Substitutions in an antibody Fv against a Methanobrevibacter HIRAN domain-containing protein

The target is a HIRAN domain-containing protein from Methanobrevibacter.

Target sequence: MVDFSEMFITVNGTSFFHGVKPFQIGSILKLVKDPENLHDGEAIKVLMRYAGQVGFVANSPKTVAKGAMSAGRIYDKIMNPDYAKVRFIFKDSIIAQVLSHDELEQEKSDENSDVNKI

Starting Fv (heavy chain HC and light chain LC, each numbered sequentially; residues cited without either prefix are the target's): VH: EVQLVESGGGLVQPGGSLRLSCAASGFTFSEYFMNWVRQAPGKGLEWVSYILSPNFMIYYADSVKGRFTISRDNAKNSLYLQMNSLRAEDTAVYYCARDLGIIFGEYVDSSLAYWGQGTLVTVSS VL: DIVMTQSPLSLPVTPGEPASISCRSSQSVLSQFGKIYLDWYLQKPGQSPQLLIYLVSNRFSGVPDRFSGSGSGTDFTLKISRVEAEDVGVYYCMQNYYDYTFGQGTRLEIK

This is the structural model for those sequences.
Amino acid sequence: MVDFSEMFITVNGTSFFHGVKPFQIGSILKLVKDPENLHDGEAIKVLMRYAGQVGFVANSPKTVAKGAMSAGRIYDKIMNPDYAKVRFIFKDSIIAQVLSHDELEQEKSDENSDVNKI
Amino acid sequence: EVQLVESGGGLVQPGGSLRLSCAASGFTFSEYFMNWVRQAPGKGLEWVSYILSPNFMIYYADSVKGRFTISRDNAKNSLYLQMNSLRAEDTAVYYCARDLGIIFGEYVDSSLAYWGQGTLVTVSS
Amino acid sequence: DIVMTQSPLSLPVTPGEPASISCRSSQSVLSQFGKIYLDWYLQKPGQSPQLLIYLVSNRFSGVPDRFSGSGSGTDFTLKISRVEAEDVGVYYCMQNYYDYTFGQGTRLEIK
Repeated sequence: MVDFSEMFITVNGTSFFHGVKPFQIGSILKLVKDPENLHDGEAIKVLMRYAGQVGFVANSPKTVAKGAMSAGRIYDKIMNPDYAKVRFIFKDSIIAQVLSHDELEQEKSDENSDVNKI
Repeated sequence: EVQLVESGGGLVQPGGSLRLSCAASGFTFSEYFMNWVRQAPGKGLEWVSYILSPNFMIYYADSVKGRFTISRDNAKNSLYLQMNSLRAEDTAVYYCARDLGIIFGEYVDSSLAYWGQGTLVTVSS
Repeated sequence: DIVMTQSPLSLPVTPGEPASISCRSSQSVLSQFGKIYLDWYLQKPGQSPQLLIYLVSNRFSGVPDRFSGSGSGTDFTLKISRVEAEDVGVYYCMQNYYDYTFGQGTRLEIK
């Protein structure tokens, strides 16, 4: 059973949008399912405040960081929009953790949190 | 003070197994990548494996892939290397080293700044 | 695998003279975030390796200012402005952009 506090994802496809410049540790990411994606029925878009879409949740063994969950593995474990926070940037890999229920409520209580503004 | 102390080295026959330990102190162990690096007698340094803090993203050098398993126990501040199917070319001093620091939201350190004293593994008939 | 090639492999130096060690990577070690993952380490006789320089040119805490690092692309250099007896040992460059690899080492000795 996957512990929700350990649900890590990798952001991919950044070159199709704004590159890697928008990302920093602590960035709040909005995760939006994209079931009408012509290339991947499990696609999950990644959005950020001010930048709009910045990438996708990685879904290939070649792009998913080892131990992180692919888009396909996490698709049915997240809700409508869901949210993640960039926990670390390892070389060229942007690795974020899906916020737990408690973490999300904490972020919502901070009026300046990007969770309230994406 | 950051301290890393390796143990568990010794003499083992080819095809045998050995488990190395590294006891860590002086820092929040769970927040750092940890590494094993080895050095055959009279030779240079060879990276073996690293593991992310917390216990995640595990990578191996091709020379040990499938035979060695890195692990950590954050409650015990300990790093481990399980070495199976040992070969003569695995003979080396094995060092434990702390890597990049991950305090959620920032890096606090870089590279292999802190090393243990090493533990000798000898694989010989 | 990314290969790190050091030159020279043996470096006898007269005390007080400068020394220079070259390191070349088989491919770029520049991340998309602008960091160049190239370190220098010293292993003194009978000791564990110690970090000297990280991210090409940053001296680690306690490293004397006679040590400096430079480079770009795939070519990197460690310089010692005035070699002292305590500088004897084997110097390694290392890339940690991909799965980590060390150069072969450069043995610095006082002649």

All structures are predicted, and every effect comes from comparing modelled interfaces rather than from measurement.

1. The first candidate combines HC F104V with LC Y97P. HC Phe104 in CDR-H3 rests against Arg87, while LC Tyr97 in CDR-L3 packs against Lys91 and Asp92 and hydrogen bonds to the latter. Predicted affinity is lower than for the starting design, and no reliable pose emerges. Both substitutions remove aromatic surface, and proline cannot supply the tyrosine's hydrogen bond, so either could be responsible.

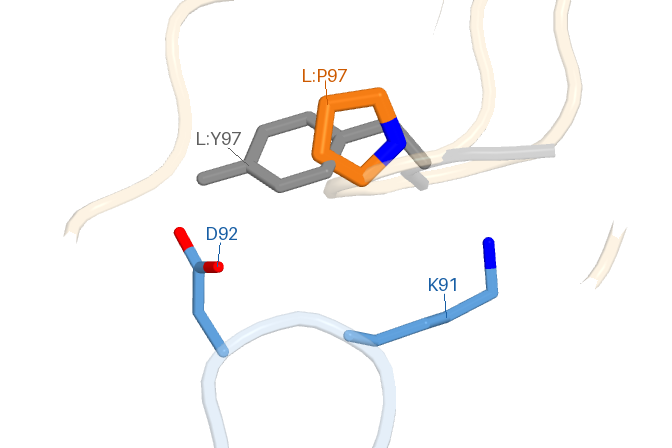
LC Y97P beside Lys91 and Asp92, with the old side chain in gray, the new one in orange and target residues in blue. Dashes in these pictures mark polar contacts in a single prediction; the text goes by what most predictions agree on, which may be fewer bonds.

2. HC I58P in CDR-H2 is paired with HC Y107P in CDR-H3. HC Ile58 only grazes Lys66, whereas HC Tyr107 lies against Ile25 and Ile89. The candidate scores far below the starting design. Its placement is uncertain, but proline restricts the backbone and lacks an amide hydrogen, which could distort either loop.

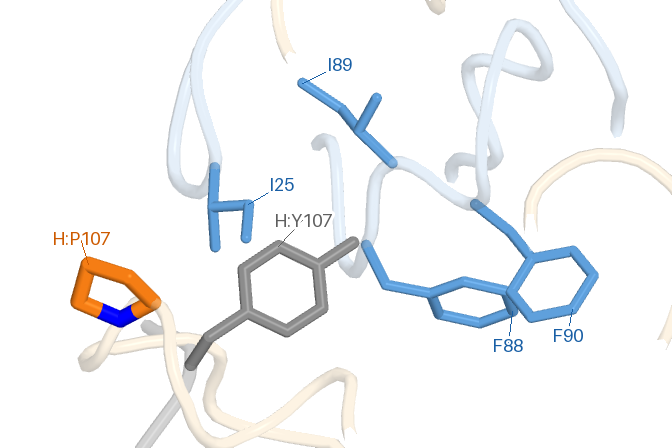
HC Y107P laid onto the earlier design's pose, with Ile25, Phe88, Ile89 and Phe90.

3. HC E106Q and HC Y107I alter neighbors in CDR-H3. HC Glu106 brushes Ile25, and HC Tyr107 contacts Ile25 and Ile89. The pair is expected to enhance affinity and is carried forward. HC Ile107 keeps the Ile89 contact, HC Gln106 lightly touches Ile25 and the Arg87–Ile89 stretch, and HC Val108 now packs against Phe90. A smaller hydrophobe and an uncharged neighbor may let the loop settle closer to this largely nonpolar strand.

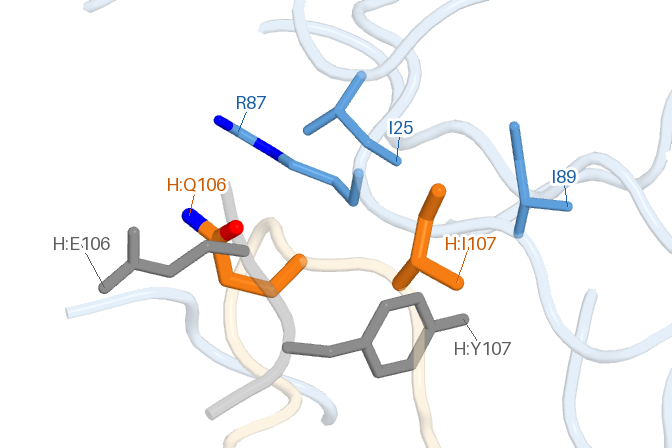
HC Y107I and HC E106Q near Ile25, Arg87 and Ile89, with the old binder laid onto the new pose.

4. HC L52N and HC F56Y both lie in CDR-H2. HC Leu52 contacts Phe4 and Phe88, and HC Phe56 sits among Phe4, Phe8, Gly67, Ala68, Phe88 and Ile95. Predicted affinity is far lower than for the best design so far, and the complex cannot be modelled with confidence. Each substitution brings a polar group to a hydrophobic patch, where shedding water is probably costly.

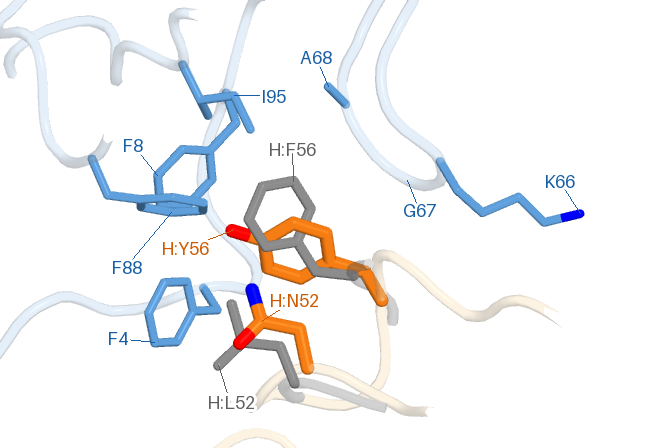
HC F56Y and HC L52N laid onto the earlier design's pose, with Phe4, Phe8, Phe88 and nearby target residues.

5. This candidate carries HC S30T, HC D99V and LC N96D. HC Ser30 in CDR-H1 skims Met1, HC Asp99 in CDR-H3 has no persistent target contact, and LC Asn96 in CDR-L3 hydrogen bonds to Lys91 through its backbone. It scores far above the best design so far, and all three substitutions are kept. Neither new HC residue steadily touches the target, LC Asp96 retains the backbone bond, and HC Ile103 gains contact with Phe88. A negative charge near Lys91 or a reshaped CDR-H3 might help, but the contacts do not explain so large a gain.

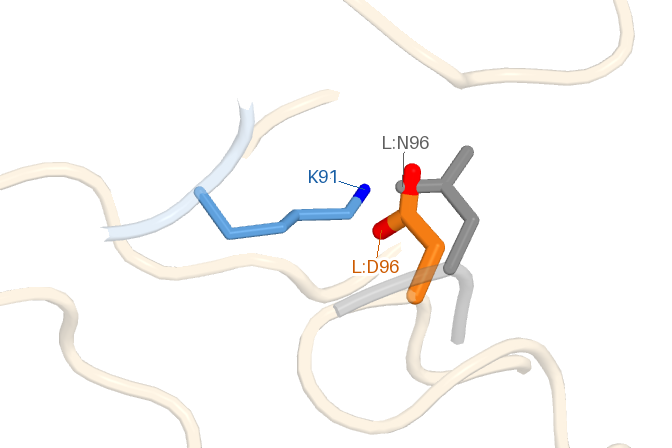
LC N96D next to Lys91.

6. HC F104G, HC Q106K and LC Y97R are tested together. HC Phe104 leans on Arg87, HC Gln106 grazes Ile25 and Ile89, and LC Tyr97 engages Lys91 and Asp92. The set is predicted to be harmful. LC Arg97 forms a salt bridge with Asp92 but no longer packs against Lys91, and the new HC residues make only glancing contacts. HC Ser110 trades its hydrogen bond to Lys91 for contact with Phe90, while the LC Asp99 backbone bonds to Lys91. The new polar contacts apparently fail to offset these losses.

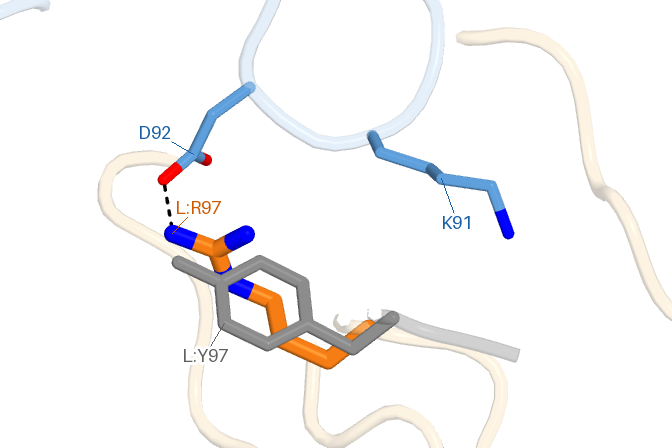
LC Y97R with Lys91 and Asp92.

7. HC S110N in CDR-H3 accompanies LC S31I in CDR-L1. HC Ser110 hydrogen bonds to Lys91, and LC Ser31 lightly contacts Asp92. The pair is expected to reduce affinity sharply. HC Asn110 lies against Phe90 without the hydrogen bond, and LC Ile31 meets Lys91, which LC Tyr97 no longer packs against. Larger side chains may disturb the close fit around this lysine.

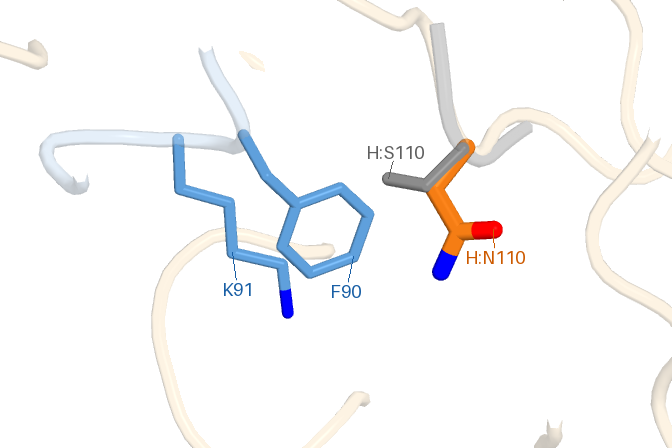
HC S110N beside Phe90 and Lys91.

8. The substitutions are HC M57I, HC S110N and LC F33L. HC Met57 in CDR-H2 contacts Ala65, Phe88 and Phe90 and forms a backbone-to-backbone hydrogen bond with Lys66. HC Ser110 bonds to Lys91, and LC Phe33 in CDR-L1 covers Val20, Ile89, Asp92 and Ile94. Predicted affinity is much lower. HC Ile57 loses Ala65 and Phe90, LC Leu33 loses Asp92 and Ile94, and Lys91 loses both the serine's hydrogen bond and its contact with LC Tyr37. HC Phe104 reaches Phe8 and HC Gly105 pairs with the Arg87 backbone, but these gains seem too small to compensate.

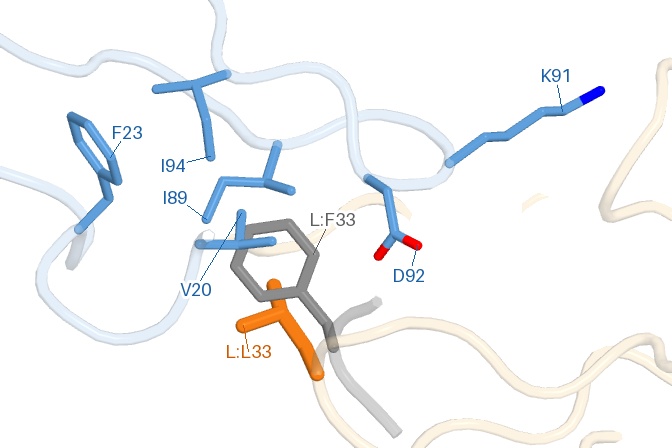
LC F33L among Val20, Ile89, Asp92, Ile94 and nearby target residues.

9. HC I107V is combined with LC Q32R in CDR-L1. HC Ile107 contacts Ile89, while LC Gln32 packs against Val20 and Asp92 and bonds to Asp92 through both backbone and side chain. Predicted affinity is essentially unchanged, and neither substitution is adopted. HC Val107 still reaches Ile89, although HC Ile103 leaves Phe88. LC Arg32 keeps the packing and backbone bond, and its side chain bonds to Thr14 instead, plausibly an even exchange.

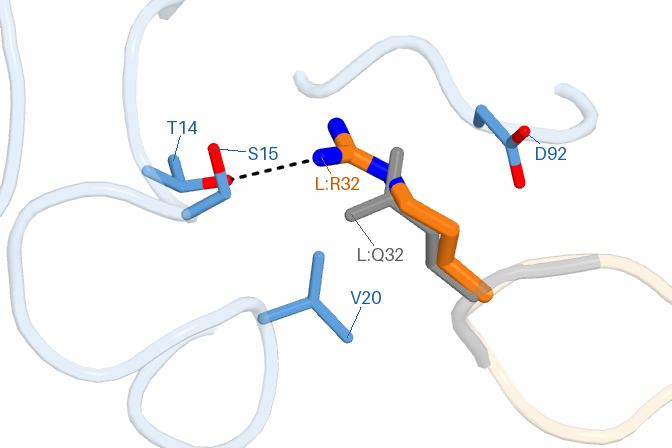
LC Q32R with Thr14, Ser15, Val20 and Asp92.

10. HC F104K and LC F33Y replace the phenylalanine on Arg87 and the one covering Val20, Ile89, Asp92 and Ile94, respectively. The candidate scores below the best design so far. HC Lys104 only brushes Ile25. LC Tyr33 hydrogen bonds to the Val20 backbone but gives up Asp92 and Ile94, and HC Ser110 gains contact with Phe90. The hydroxyl may draw the ring out of position, though lost aromatic packing on Arg87 could equally account for the drop.

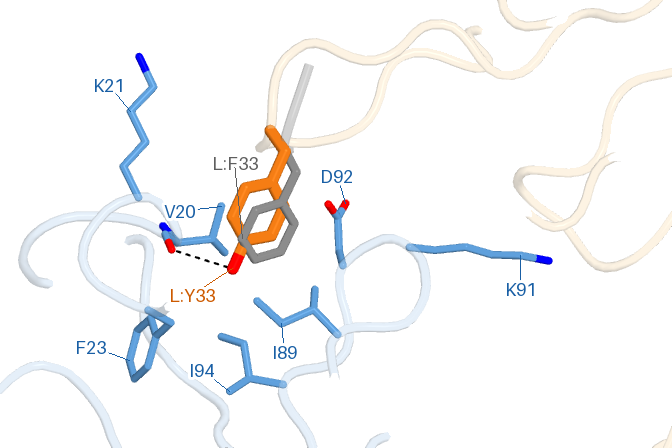
LC F33Y near Val20, Ile89, Asp92 and Ile94.

11. HC S110G and LC Y97W replace the hydroxyl-bearing residues that bond to Lys91 and Asp92, respectively. The combination is predicted to be very harmful. HC Gly110 has no lasting target contact, and LC Trp97 packs against both charged residues without a hydrogen bond. This suggests that shape contact alone is insufficient at this polar loop.

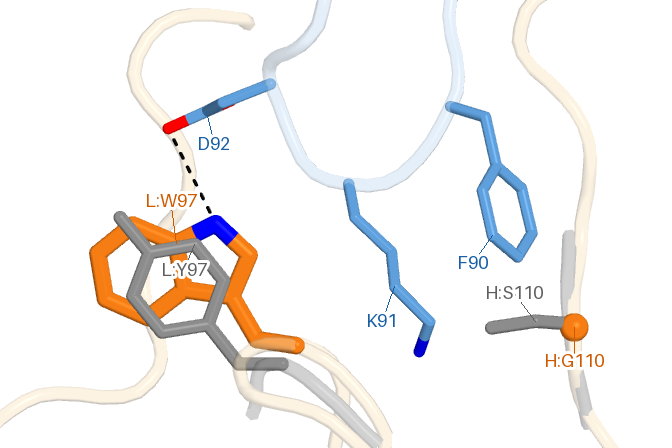
LC Y97W and HC S110G around Phe90, Lys91 and Asp92.

12. HC F56L is tried with LC Q32R. HC Phe56 contacts Phe8, Gly67, Ala68, Phe88 and Ile95, and LC Gln32 engages Val20 and Asp92. The pair is predicted to be harmless but no better, and is not carried forward. HC Leu56 keeps all its predecessor's partners except Ile95, while LC Arg32 keeps the packing and the backbone bond. The hydrophobic patch appears not to require an aromatic ring.

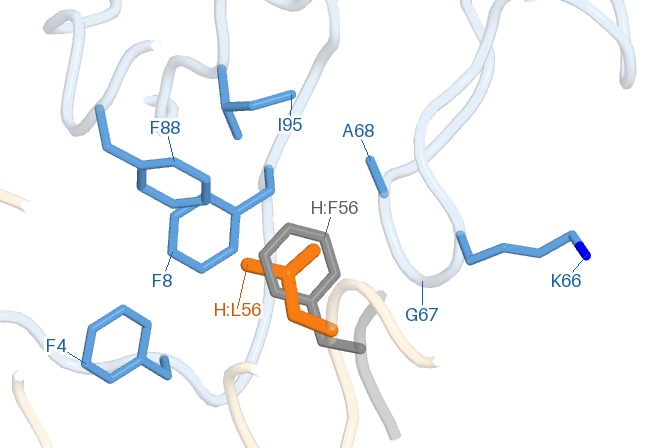
HC F56L amid Phe4, Phe8, Gly67, Ala68, Phe88 and Ile95.

13. HC F56L, in that same patch, now comes with HC G105V, at a CDR-H3 glycine that skims Ile25. Predicted affinity is higher, making this the best design so far. HC Leu56 packs as in candidate 12, and HC Val105 still only grazes Ile25. Elsewhere, HC Asn55 bonds to the Ser5 backbone, HC Ser110 meets Phe90 and HC Val108 leaves Phe88. Comparison with candidate 12 points to the valine, perhaps through stiffening the loop, although it is never tested alone.

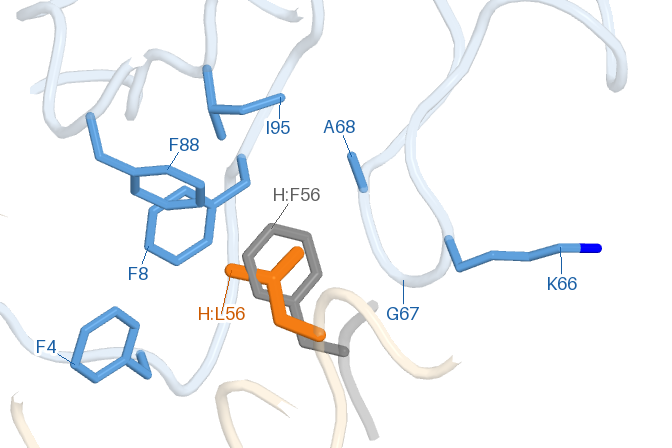
HC F56L with Phe8, Gly67, Ala68, Phe88 and surrounding target residues.

14. This candidate introduces HC L56V, HC M57Q and LC Y37E. HC Leu56 contacts Phe8, Gly67, Ala68 and Phe88, HC Met57 contacts Ala65, Lys66, Phe88 and Phe90, and LC Tyr37 in CDR-L1 lies against Lys91. It scores far below the best design so far and yields no dependable pose. Valine may be too short, glutamine too polar, or glutamate a poor stand-in for a ring alongside the lysine's hydrocarbon chain.

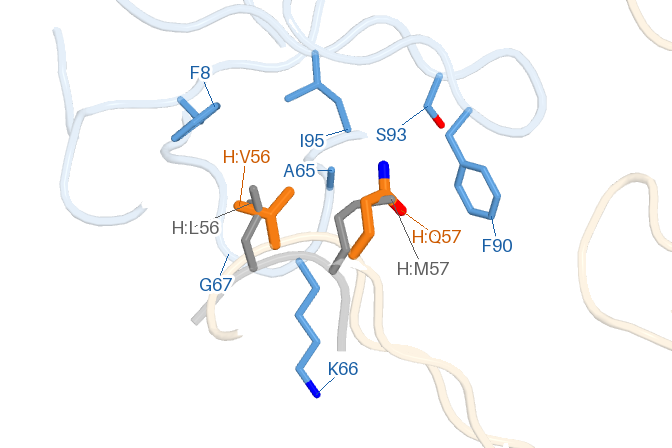
HC L56V and HC M57Q near Phe8, Ala65, Lys66, Gly67 and Phe90.

15. HC F33A in CDR-H1 joins HC Y50Q and HC L52F in CDR-H2. HC Phe33 and HC Tyr50 both press on Phe90, and HC Leu52 touches Phe4 and Phe88. Together the substitutions are expected to reduce affinity greatly. The binding geometry is unresolved, but removing both rings probably uncovers Phe90, and the bulkier HC Phe52 may crowd its neighbors.

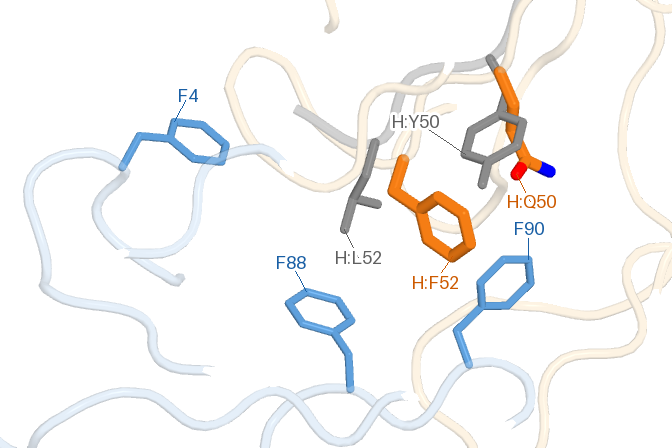
HC L52F and HC Y50Q with Phe4, Phe88 and Phe90.

16. HC I102G is paired with LC Q32K. HC Ile102 in CDR-H3 makes no consistent target contact, and LC Gln32 packs against Val20 and Asp92, with a backbone bond to the latter. The pair is predicted to be helpful and is retained. LC Lys32 preserves those contacts and HC Gly102 gains none, while HC Met57 leaves Ala65 and HC Ser110 leaves Phe90. The contacts do not explain the gain. Charge near Asp92 is a doubtful explanation by itself, since candidates with arginine here show no predicted benefit.

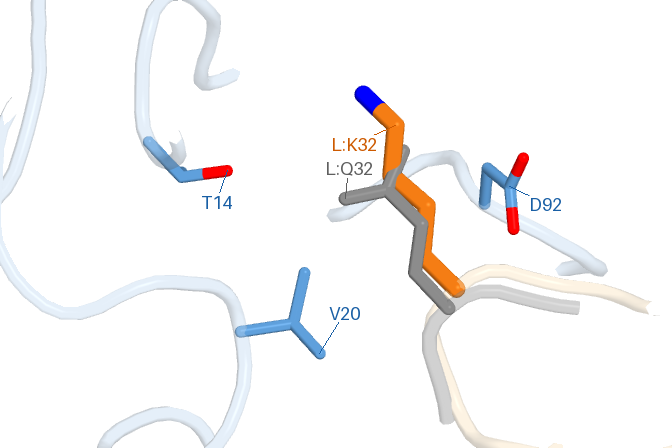
LC Q32K beside Thr14, Val20 and Asp92.

17. HC I58W and HC S110F place large rings at an isoleucine that brushes Lys66 and at the serine bonded to Lys91. Predicted affinity is far lower. HC Trp58 packs against Lys66 and Gly67, and HC Phe110 against Phe90 and Lys91, but the hydrogen bond disappears. Its loss is a likely contributor, as in every candidate that replaces this serine.

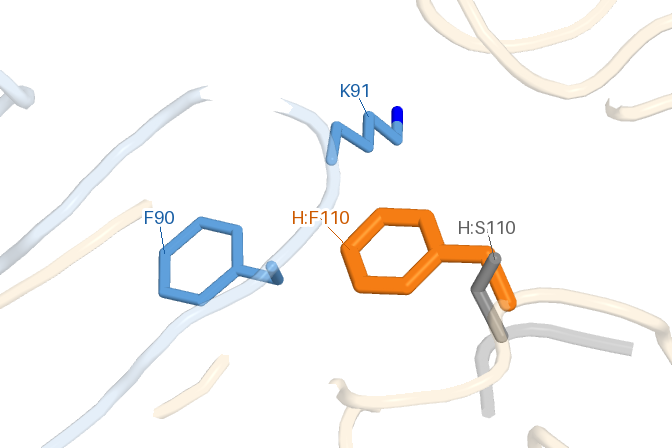
HC S110F next to Phe90 and Lys91.

Candidate 16 is the best design overall, scoring far above the start with a confidently predicted interface. It carries HC S30T, F56L, D99V, I102G, G105V, E106Q and Y107I, together with LC Q32K and N96D.

Final sequence: VH: EVQLVESGGGLVQPGGSLRLSCAASGFTFTEYFMNWVRQAPGKGLEWVSYILSPNLMIYYADSVKGRFTISRDNAKNSLYLQMNSLRAEDTAVYYCARVLGGIFVQIVDSSLAYWGQGTLVTVSS VL: DIVMTQSPLSLPVTPGEPASISCRSSQSVLSKFGKIYLDWYLQKPGQSPQLLIYLVSNRFSGVPDRFSGSGSGTDFTLKISRVEAEDVGVYYCMQDYYDYTFGQGTRLEIK

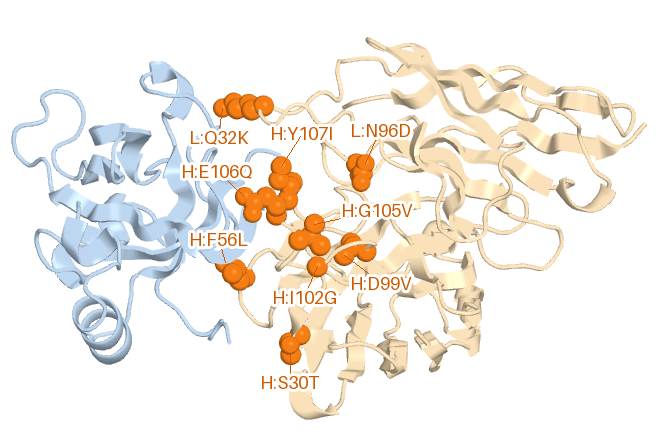
The whole final complex, with the target in pale blue, the binder in pale orange and side chains that differ from the start as orange spheres.

The predictions favor nonpolar cover for the target's phenylalanines. HC Phe33 and HC Tyr50 supply rings against Phe90, while HC Leu52, HC Met57 and leucine or phenylalanine at HC 56 cover the patch around Phe4, Phe8 and Phe88. In CDR-H3, HC Ile103 and HC Phe104 add hydrophobic contact near the target's N-terminus, and an isoleucine or valine at HC 107 suits Ile89. In the final model, HC Gln106 bonds to the Ile25 backbone, and HC Val108 pairs backbone to backbone with Ile89.

At Lys91 and Asp92, the predictions favor well-placed hydroxyls from HC Ser110 and LC Tyr97, flanked by LC Tyr37, LC Asp96 and an unsubstituted ring at LC Phe33. LC 32 accepts glutamine, arginine or lysine, each keeping the backbone bond to Asp92. Because substitutions come in groups, individual effects remain inferences. With that caveat, the predictions disfavor prolines in the contact loops, polar groups in the phenylalanine patch, loss of the aromatic at HC 104, and any replacement of HC Ser110 or LC Tyr97 tried here, even one offering more packing or a salt bridge.